# Fitting a nanobody to a HicB antitoxin

A surface that mixes charged groups, hydrophobic side chains and strand backbone poses a threefold chemical problem. A binder has to complement the charges, cover the nonpolar patches and replace the hydrogen bonds that the backbone would otherwise make with water. The target here, a HicB family antitoxin of a type II toxin-antitoxin system from an unclassified Moraxella, offered such a surface across its strands, loops and helical residues.

Target sequence: MTNTMTINDHEAIITFDSEIGLFYGEFIGLNGSAGFYGDSTDDLYEQGALSLHRFLEVCSEQGINPYQS

Starting nanobody sequence: QVQLQESGGGLVQAGGSLTLSCAVSGLTFSDATMGWFRQAPGKEREFVAAIMSISDRPYYTDSVKGRFTISRDNAKNTVFLQMNSLKPEDTAVYYCAALAGEYGLKITKPSPYDYWGQGTQVTVSS

Predicted structure:
Amino acid sequence: MTNTMTINDHEAIITFDSEIGLFYGEFIGLNGSAGFYGDSTDDLYEQGALSLHRFLEVCSEQGINPYQS
Amino acid sequence: QVQLQESGGGLVQAGGSLTLSCAVSGLTFSDATMGWFRQAPGKEREFVAAIMSISDRPYYTDSVKGRFTISRDNAKNTVFLQMNSLKPEDTAVYYCAALAGEYGLKITKPSPYDYWGQGTQVTVSS
């Protein structure tokens, strides 16, 4: 069973990580990986936004299209 | 060359404390997610703790929450694991690991981590 969230117009798949008792999110449709952890919907939004922002920053710094390889 | 070197392991009585250190060179330390894993004989390497580069937010496996604290010192390129209230089941080789590539992979699994230390033995006697 797969749950999804939309964070800053980007979709992420949410699963439970039993090793640490938190939800794990990973954005889809990106040219690379951007994941995050949270203990609530609000926490997931905050952490996901930070992860997405950092991913886009790295792509910009390296001249990489974040949505196409 | 990226190098990770653990120190601070040893023999300690149950209820005691140890501080593990991992000195890191050859990468941009402030951008890396740092993790600690451990492996007891005959068992798989298991997640202990990690500190993510984005937020400096620490994460712990349930069995160590409240007893272990992960921290980092970017000026020294060093990650620490403060281990308190040690139990015999904490006995293992402890490995430092770094995820320096693309950010946001699952931090609780060994496979995303690019670089590993040689390990330091922690033995907790009853």
């Amino acid at each position: 069973m797969t749950n999804t969230m939309t964070i800053n117009d980007h979709e992420a798949i949410i699963t439970f990580d039993s090793e640490i008792g938190l939800f794990y999110g990973e954005f889809i449709g990106l040219n690379g990986s951007a994941g995050f952890y949270g203990d609530s919907t609000d926490d997931l939004y905050e952490q996901g936004a930070l992860s997405l922002h950092r991913f886009l920053e790295v792509c910009s710094e390296q001249g990489i299209n974040p949505y196409q390889s | 060359q990226v190098q990770l070197q653990e120190s601070g392991g040893g023999l300690v009585q149950a209820g005691g404390s140890l501080t593990l250190s991992c000195a890191v060179s050859g990468l941009t330390f402030s951008d890396a997610t740092m993790g600690w894993f451990r492996q007891a004989p005959g068992k798989e390497r298991e997640f202990v703790a990690a500190i993510m580069s984005i937020s400096d937010r620490p994460y712990y496996t349930d069995s160590v929450k409240g007893r272990f604290t992960i921290s980092r010192d970017n000026a020294k390129n060093t990650v620490f694991l403060q281990m308190n209230s040690l139990k015999p089941e904490d006995t293992a080789v402890y490995y430092c690991a770094a995820l320096a590539g693309e950010y946001g992979l699952k931090i609780t699994k060994p496979s995303p981590y690019d670089y590993w230390g040689q390990g330091t033995q922690v033995t907790v006697s009853s």

Residues are numbered sequentially along each chain, without an antibody numbering scheme. All structures, and all verdicts on whether a change helped, hurt or preserved binding, came from computation rather than measurement.

In the starting model, the binder's CDR3 lay against the target's strands, CDR2 reached helical residues and a hydrophobic patch, and Asp31 in CDR1 paired with target Arg54. Each trial altered the working design, meaning the best design up to that point.

## Trial 1: R57G

The predicted effect of R57G, in CDR2, was negative. Binder Arg57 had formed a salt bridge with target Asp43, and with glycine there the complex could not be modelled with confidence. Losing the charge pair and loosening the loop were both plausible causes.

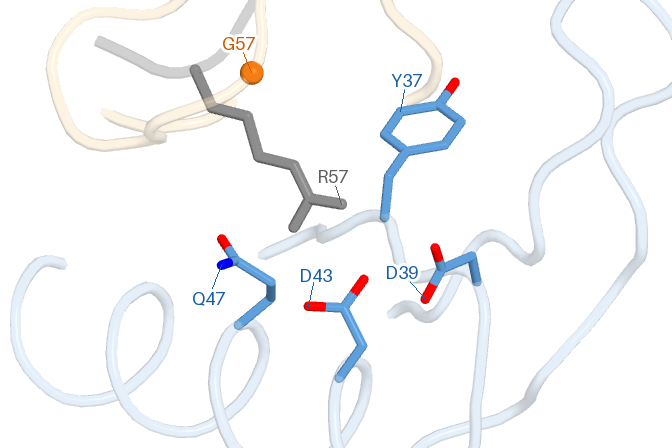
R57G near target Tyr37, Asp39, Asp43 and Gln47, with the old side chain gray, the new one orange and target residues blue. Dashes in these pictures mark polar contacts in a single prediction; the text counts only contacts that most of the models share.

## Trial 2: L99Q

L99Q came out far ahead in the prediction and entered the working design. Neither leucine nor glutamine at this CDR3 position touched the target consistently. Elsewhere, binder Tyr103 gained a backbone hydrogen bond with target Gly35, and binder Leu105 settled against target Ala34. Hydrogen bonds from binder Thr61, Lys65 and Gly104 to target Glu19, Ile20 and Tyr24, respectively, disappeared. The change probably acted indirectly, by altering how CDR3 sat.

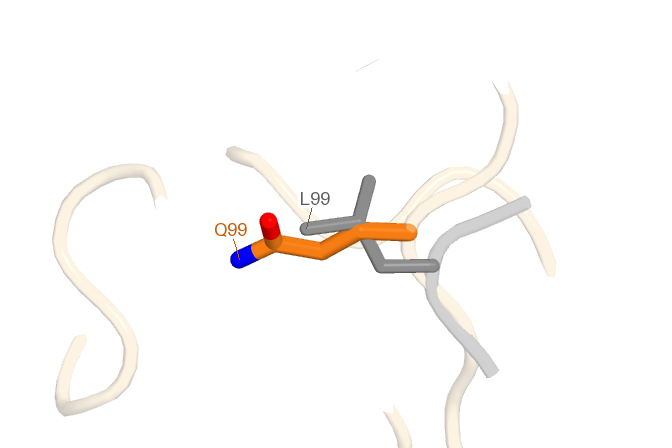
L99Q, with no target residue close enough to draw.

## Trial 3: G104L

G104L, in CDR3, had a strongly negative predicted effect. The glycine had only grazed target Tyr24 and Gly35 through Tyr37, whereas leucine rested on Gly35 and Phe36 and bonded to the Gly35 backbone. However, binder Tyr103 and Lys106 lost their backbone hydrogen bonds to target Gly35 and Tyr24, and binder Tyr59 left target Ile20. Making room for a side chain apparently displaced its neighbours.

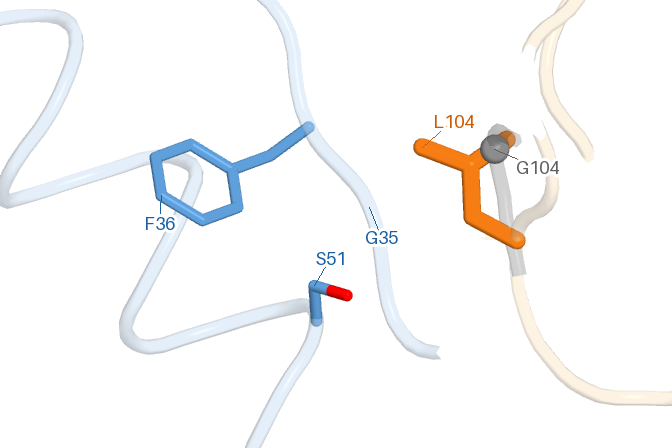
G104L beside target Gly35, Phe36 and Ser51.

## Trial 4: Y103R

The prediction was essentially level for Y103R, and the working design kept tyrosine. The ring of this CDR3 residue had lain against target Arg54 and Phe55. Arginine gave up that packing but preserved the backbone hydrogen bond with target Gly35, suggesting that the ring itself was dispensable.

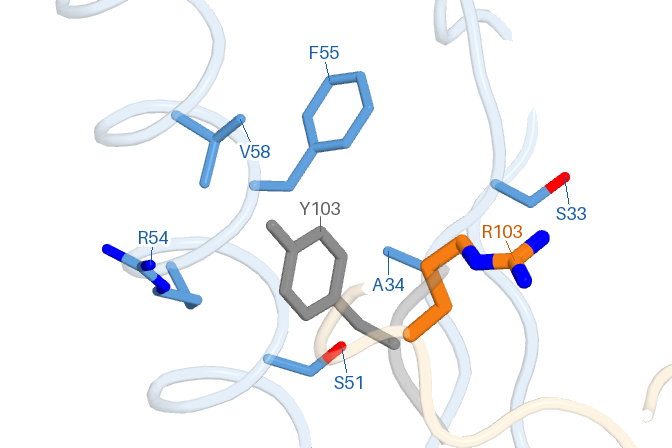
Y103R near target Ala34, Arg54, Phe55 and Val58.

## Trial 5: G104K

With G104K, the design came out far behind in the prediction. Lysine replaced glycine's glancing contacts with a backbone hydrogen bond to target Gly35, and binder Lys109 gained a salt bridge with target Glu19. Yet binder Tyr103 and Lys106 again lost their backbone bonds, and binder Leu105 left target Ala34. Two chemically different side chains had caused similar disruption, pointing to a need for glycine's small size or backbone freedom.

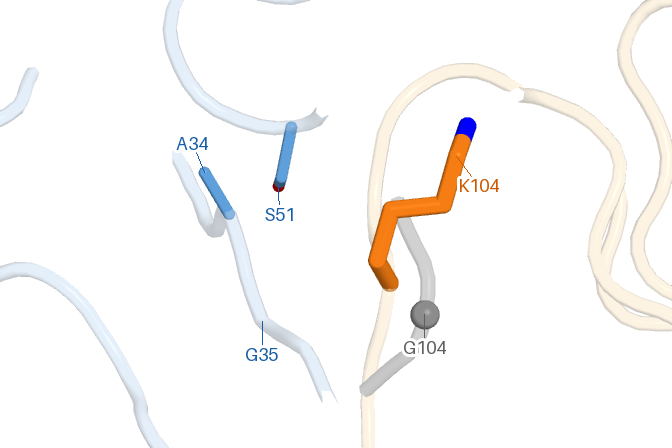
G104K beside target Ala34, Gly35 and Ser51.

## Trial 6: L105I

L105I had a positive predicted effect and was carried forward alongside L99Q. Both isomers at this CDR3 position leaned on target Glu26, Ser33 and Ala34, so the contacts did not explain the gain. Isoleucine branches closer to the backbone, which may have improved the fit or steadied the loop.

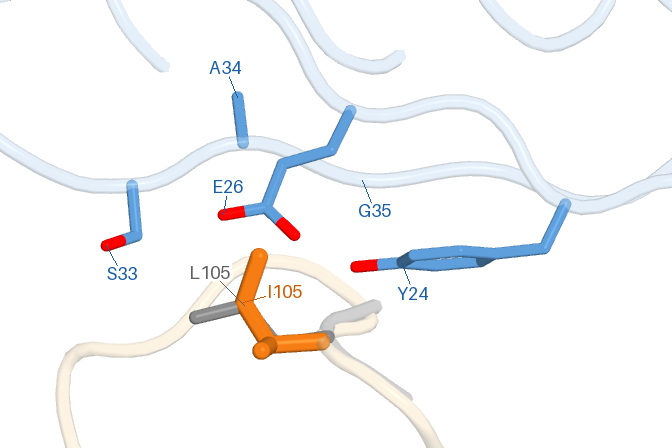
L105I among target Tyr24, Glu26, Ser33, Ala34 and Gly35.

## Trial 7: Y59F

Y59F, which removed a hydroxyl from CDR2, came out behind in the prediction. Phenylalanine covered target Ile20, Leu22 and Tyr37 just as tyrosine had. Farther away, binder Glu102 replaced Asp31 as the salt-bridge partner of target Arg54, and binder Tyr103 lost its bond to target Gly35 and its contact with Val58. The hydroxyl may have helped position the binder, although the local contacts did not show how.

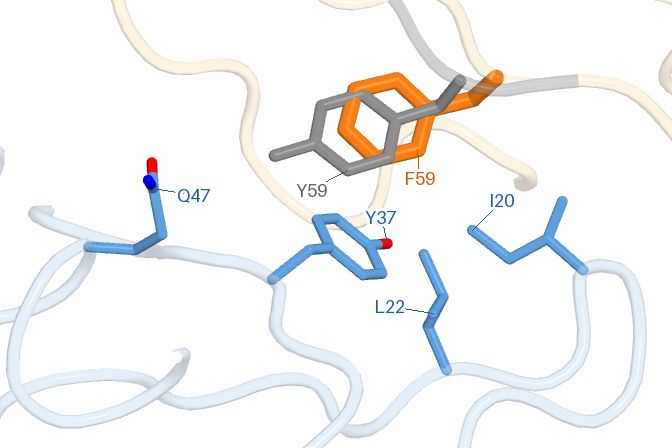
Y59F against target Ile20, Leu22, Tyr37 and Gln47.

## Trial 8: P110A

The predicted effect of P110A was neutral, so proline stayed. Neither residue at this CDR3 position made lasting contact with the target. A salt bridge appeared between binder Glu102 and target Arg54, but brought no evident benefit.

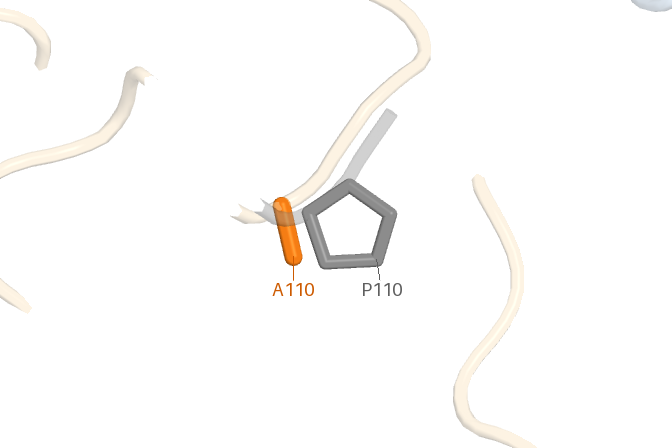
P110A, with no target residue within drawing range.

## Trial 9: T108S

For T108S, the predicted effect was negative. In CDR3, Thr108 had hydrogen-bonded to target Asp17 while nestling against Asp17, Glu19 and Ile20. Serine held none of these contacts steadily, and binder Tyr103 and Ile105 lost their packing on target Arg54 and Glu26, respectively. Threonine's methyl group probably both filled space and oriented the hydroxyl.

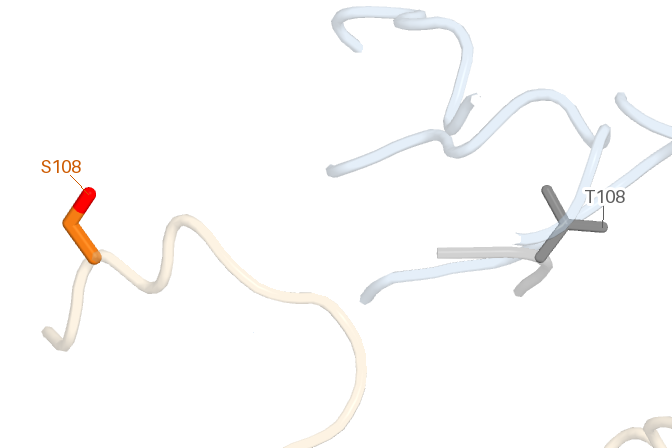
T108S, with the old binder laid onto the new pose and no target residue near enough to draw.

## Trial 10: I105F

I105F fell far behind in the prediction. Phenylalanine still touched target Ser33 and Ala34, but exchanged Glu26 for Gly35. Binder Tyr103 and Lys106 lost their backbone hydrogen bonds, and Tyr103 also left target Arg54, while binder Lys65 regained its bond to the target Ile20 backbone. The ring seemed too bulky to let CDR3 lie properly along the strands.

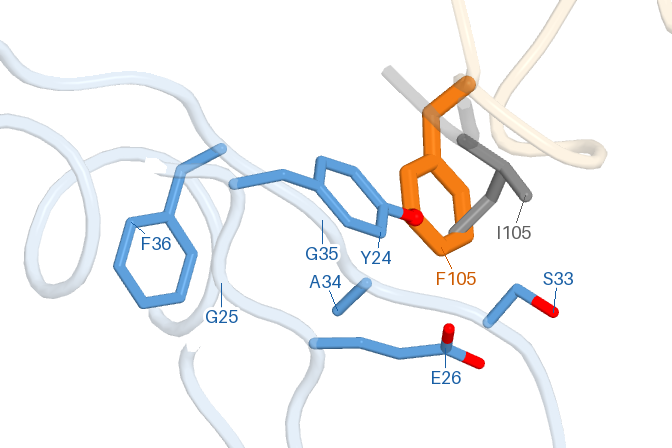
I105F among target Tyr24, Glu26, Ser33, Ala34, Gly35 and Phe36.

## Trial 11: Y103V

Y103V came out ahead in the prediction and joined L99Q/L105I in the working design. Valine kept tyrosine's packing on target Ala34, Arg54 and Phe55. The contact with target Val58 passed to binder Glu102, and the backbone hydrogen bond with target Gly35 passed to binder Gly104. Since long, charged arginine had merely matched tyrosine, a compact hydrophobic side chain seemed the better fit, perhaps because it let its neighbours approach the target.

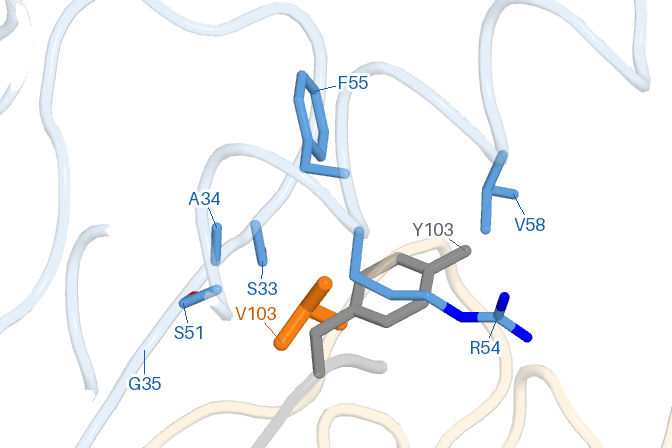
Y103V near target Ala34, Gly35, Arg54, Phe55 and Val58.

## Trial 12: I105G

The prediction for I105G was sharply negative. Isoleucine had been seated on target Ser33 and Ala34, but glycine only brushed Asn31 and Gly32, and the binder adopted a different pose. The side chain had probably helped to anchor the loop.

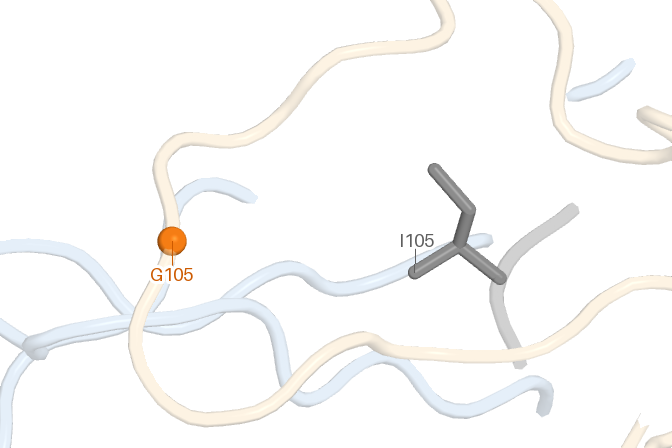
I105G, with the old binder superimposed on the new pose and no target residue close enough to show.

## Trial 13: I54Q

I54Q, in CDR2, left the design behind in the prediction. Glutamine retained isoleucine's contacts with target Leu50, Ser51 and Arg54 and added a hydrogen bond to the Gly35 backbone. Binder Tyr59 also gained a bond to the target Tyr37 backbone. Meanwhile, the CDR3 bond with Gly35 shifted from binder Gly104 to Val103, and binder Glu102 left target Val58. The new hydrogen bonds may not have repaid the cost of stripping water from an amide on a partly nonpolar surface.

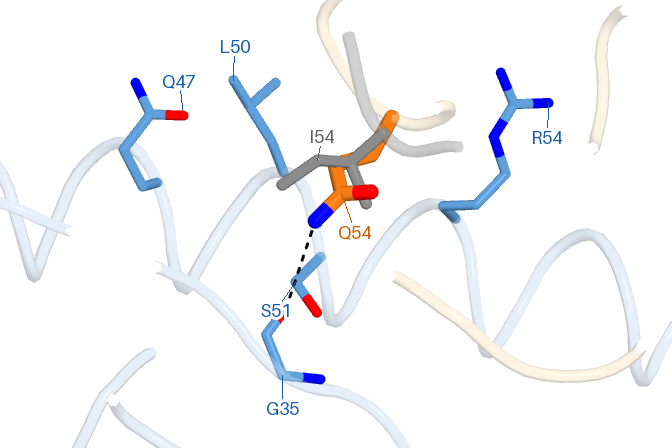
I54Q near target Gly35, Gln47, Leu50, Ser51 and Arg54.

## Trial 14: K106D

Reversing a CDR3 charge with K106D had a large negative predicted effect. Like lysine, aspartate rested on target Tyr24 and bonded to it through the backbone. It also placed a negative charge close to target Glu26, making repulsion the likely explanation.

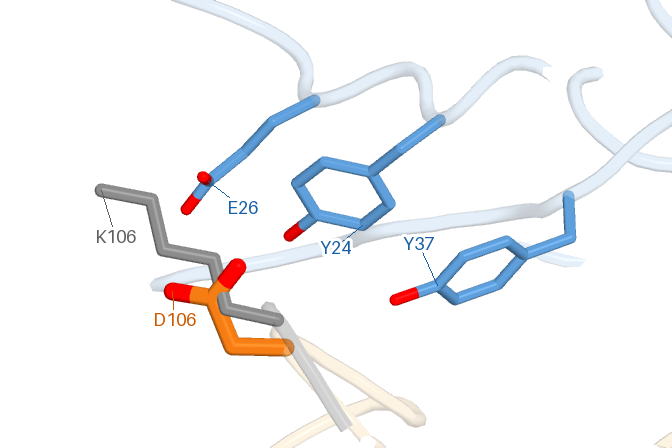
K106D beside target Tyr24, Glu26 and Tyr37.

## Trial 15: I105L

Restoring the original residue with I105L put the design far behind in the prediction. Leucine kept the contact with target Ser33 but lost Ala34. Binder Met52 left target Tyr37, although binder Thr61 regained its bond to the target Glu19 backbone. The gap between the isomers was wider than in trial 6, possibly because Val103 had changed the seating of the loop.

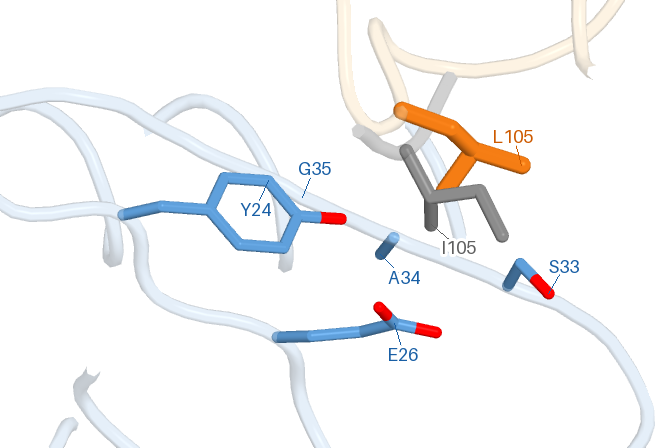
I105L among target Tyr24, Glu26, Ser33, Ala34 and Gly35.

## Trial 16: I105V

I105V also came out far behind in the prediction. The binder moved to another pose, and isoleucine's packing on target Ser33 and Ala34 gave way to faint contact with Asn31, Gly32 and Ser33. Valine shares isoleucine's branching but is one carbon shorter, while leucine shares its size but branches differently. The position thus appeared to need both reach and shape.

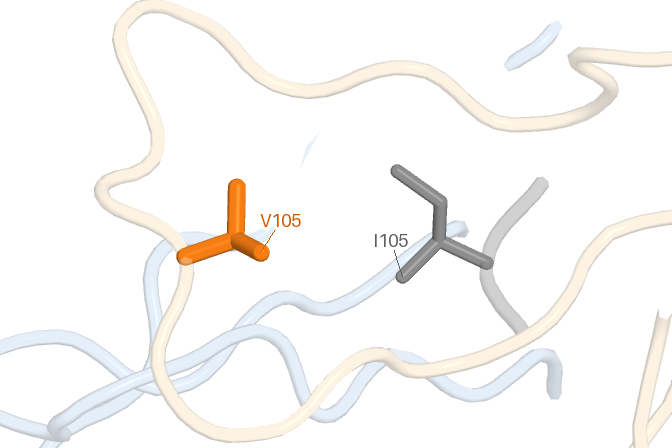
I105V, with the old binder overlaid on the new pose and no target residue close enough to draw.

## Trial 17: I107R

The predicted effect of I107R, in CDR3, was strongly negative. Isoleucine had packed against target Tyr37 and bonded to it through the backbone. Arginine, in a different pose, formed a salt bridge with target Glu26 and hydrogen bonds with Tyr24 and Ser33. These polar contacts apparently could not make up for losing the hold on Tyr37.

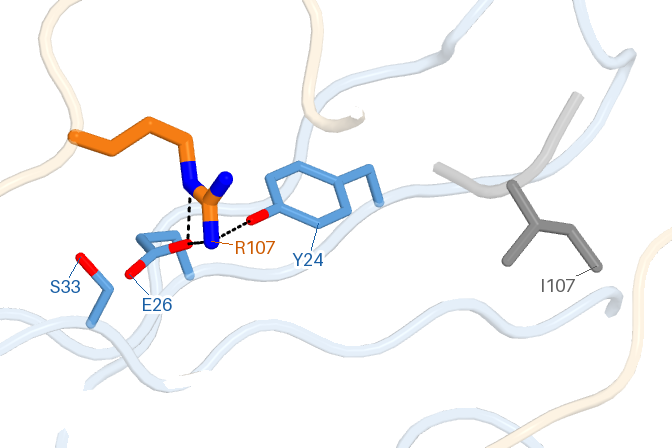
I107R near target Tyr24, Glu26 and Ser33, with the old binder laid onto the new pose.

## The final design: L99Q/Y103V/L105I

The best design overall carried L99Q/Y103V/L105I, all in CDR3. It came out far ahead of the starting nanobody in the prediction, and its interface was modelled with confidence.

Final sequence: QVQLQESGGGLVQAGGSLTLSCAVSGLTFSDATMGWFRQAPGKEREFVAAIMSISDRPYYTDSVKGRFTISRDNAKNTVFLQMNSLKPEDTAVYYCAAQAGEVGIKITKPSPYDYWGQGTQVTVSS

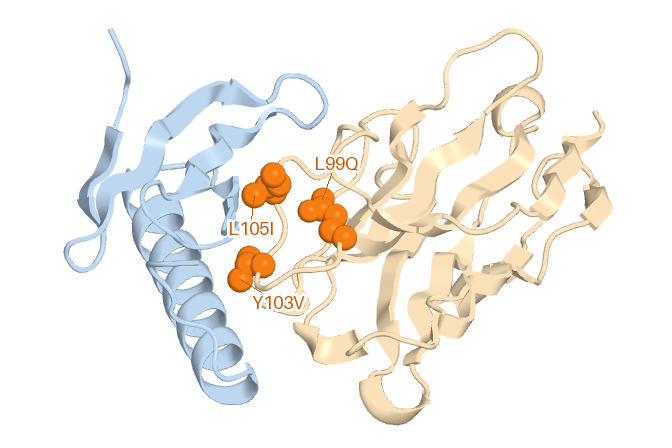
The final complex, with the target pale blue, the binder pale orange and the side chains that differ from the start as orange spheres.

## What this target wants from a binder

The predictions favored a CDR3 fitted closely to the target's strands, with backbone hydrogen bonds from binder Gly104, Lys106 and Ile107 to target Gly35, Tyr24 and Tyr37, respectively. On the binder, that meant compact valine at 103, glycine at 104, isoleucine specifically at 105, lysine over an acid at 106, hydrophobic isoleucine at 107, and threonine at 108 to meet target Asp17. Glutamine at 99 helped without steady target contact.

Around this loop, the predictions favored binder Ile54 against target Leu50, binder Tyr59 over target Ile20, Leu22 and Tyr37, and binder Arg57 opposite target Asp43. Binder Asp31, Phe47, Met52 and Glu102 also contacted the target in the final model, but were never varied.

The predictions disfavored a large side chain at binder position 104, a different size or shape at 105, negative charge near target Glu26, and polar replacements for binder Ile54 or Ile107, even when these added hydrogen bonds or a salt bridge.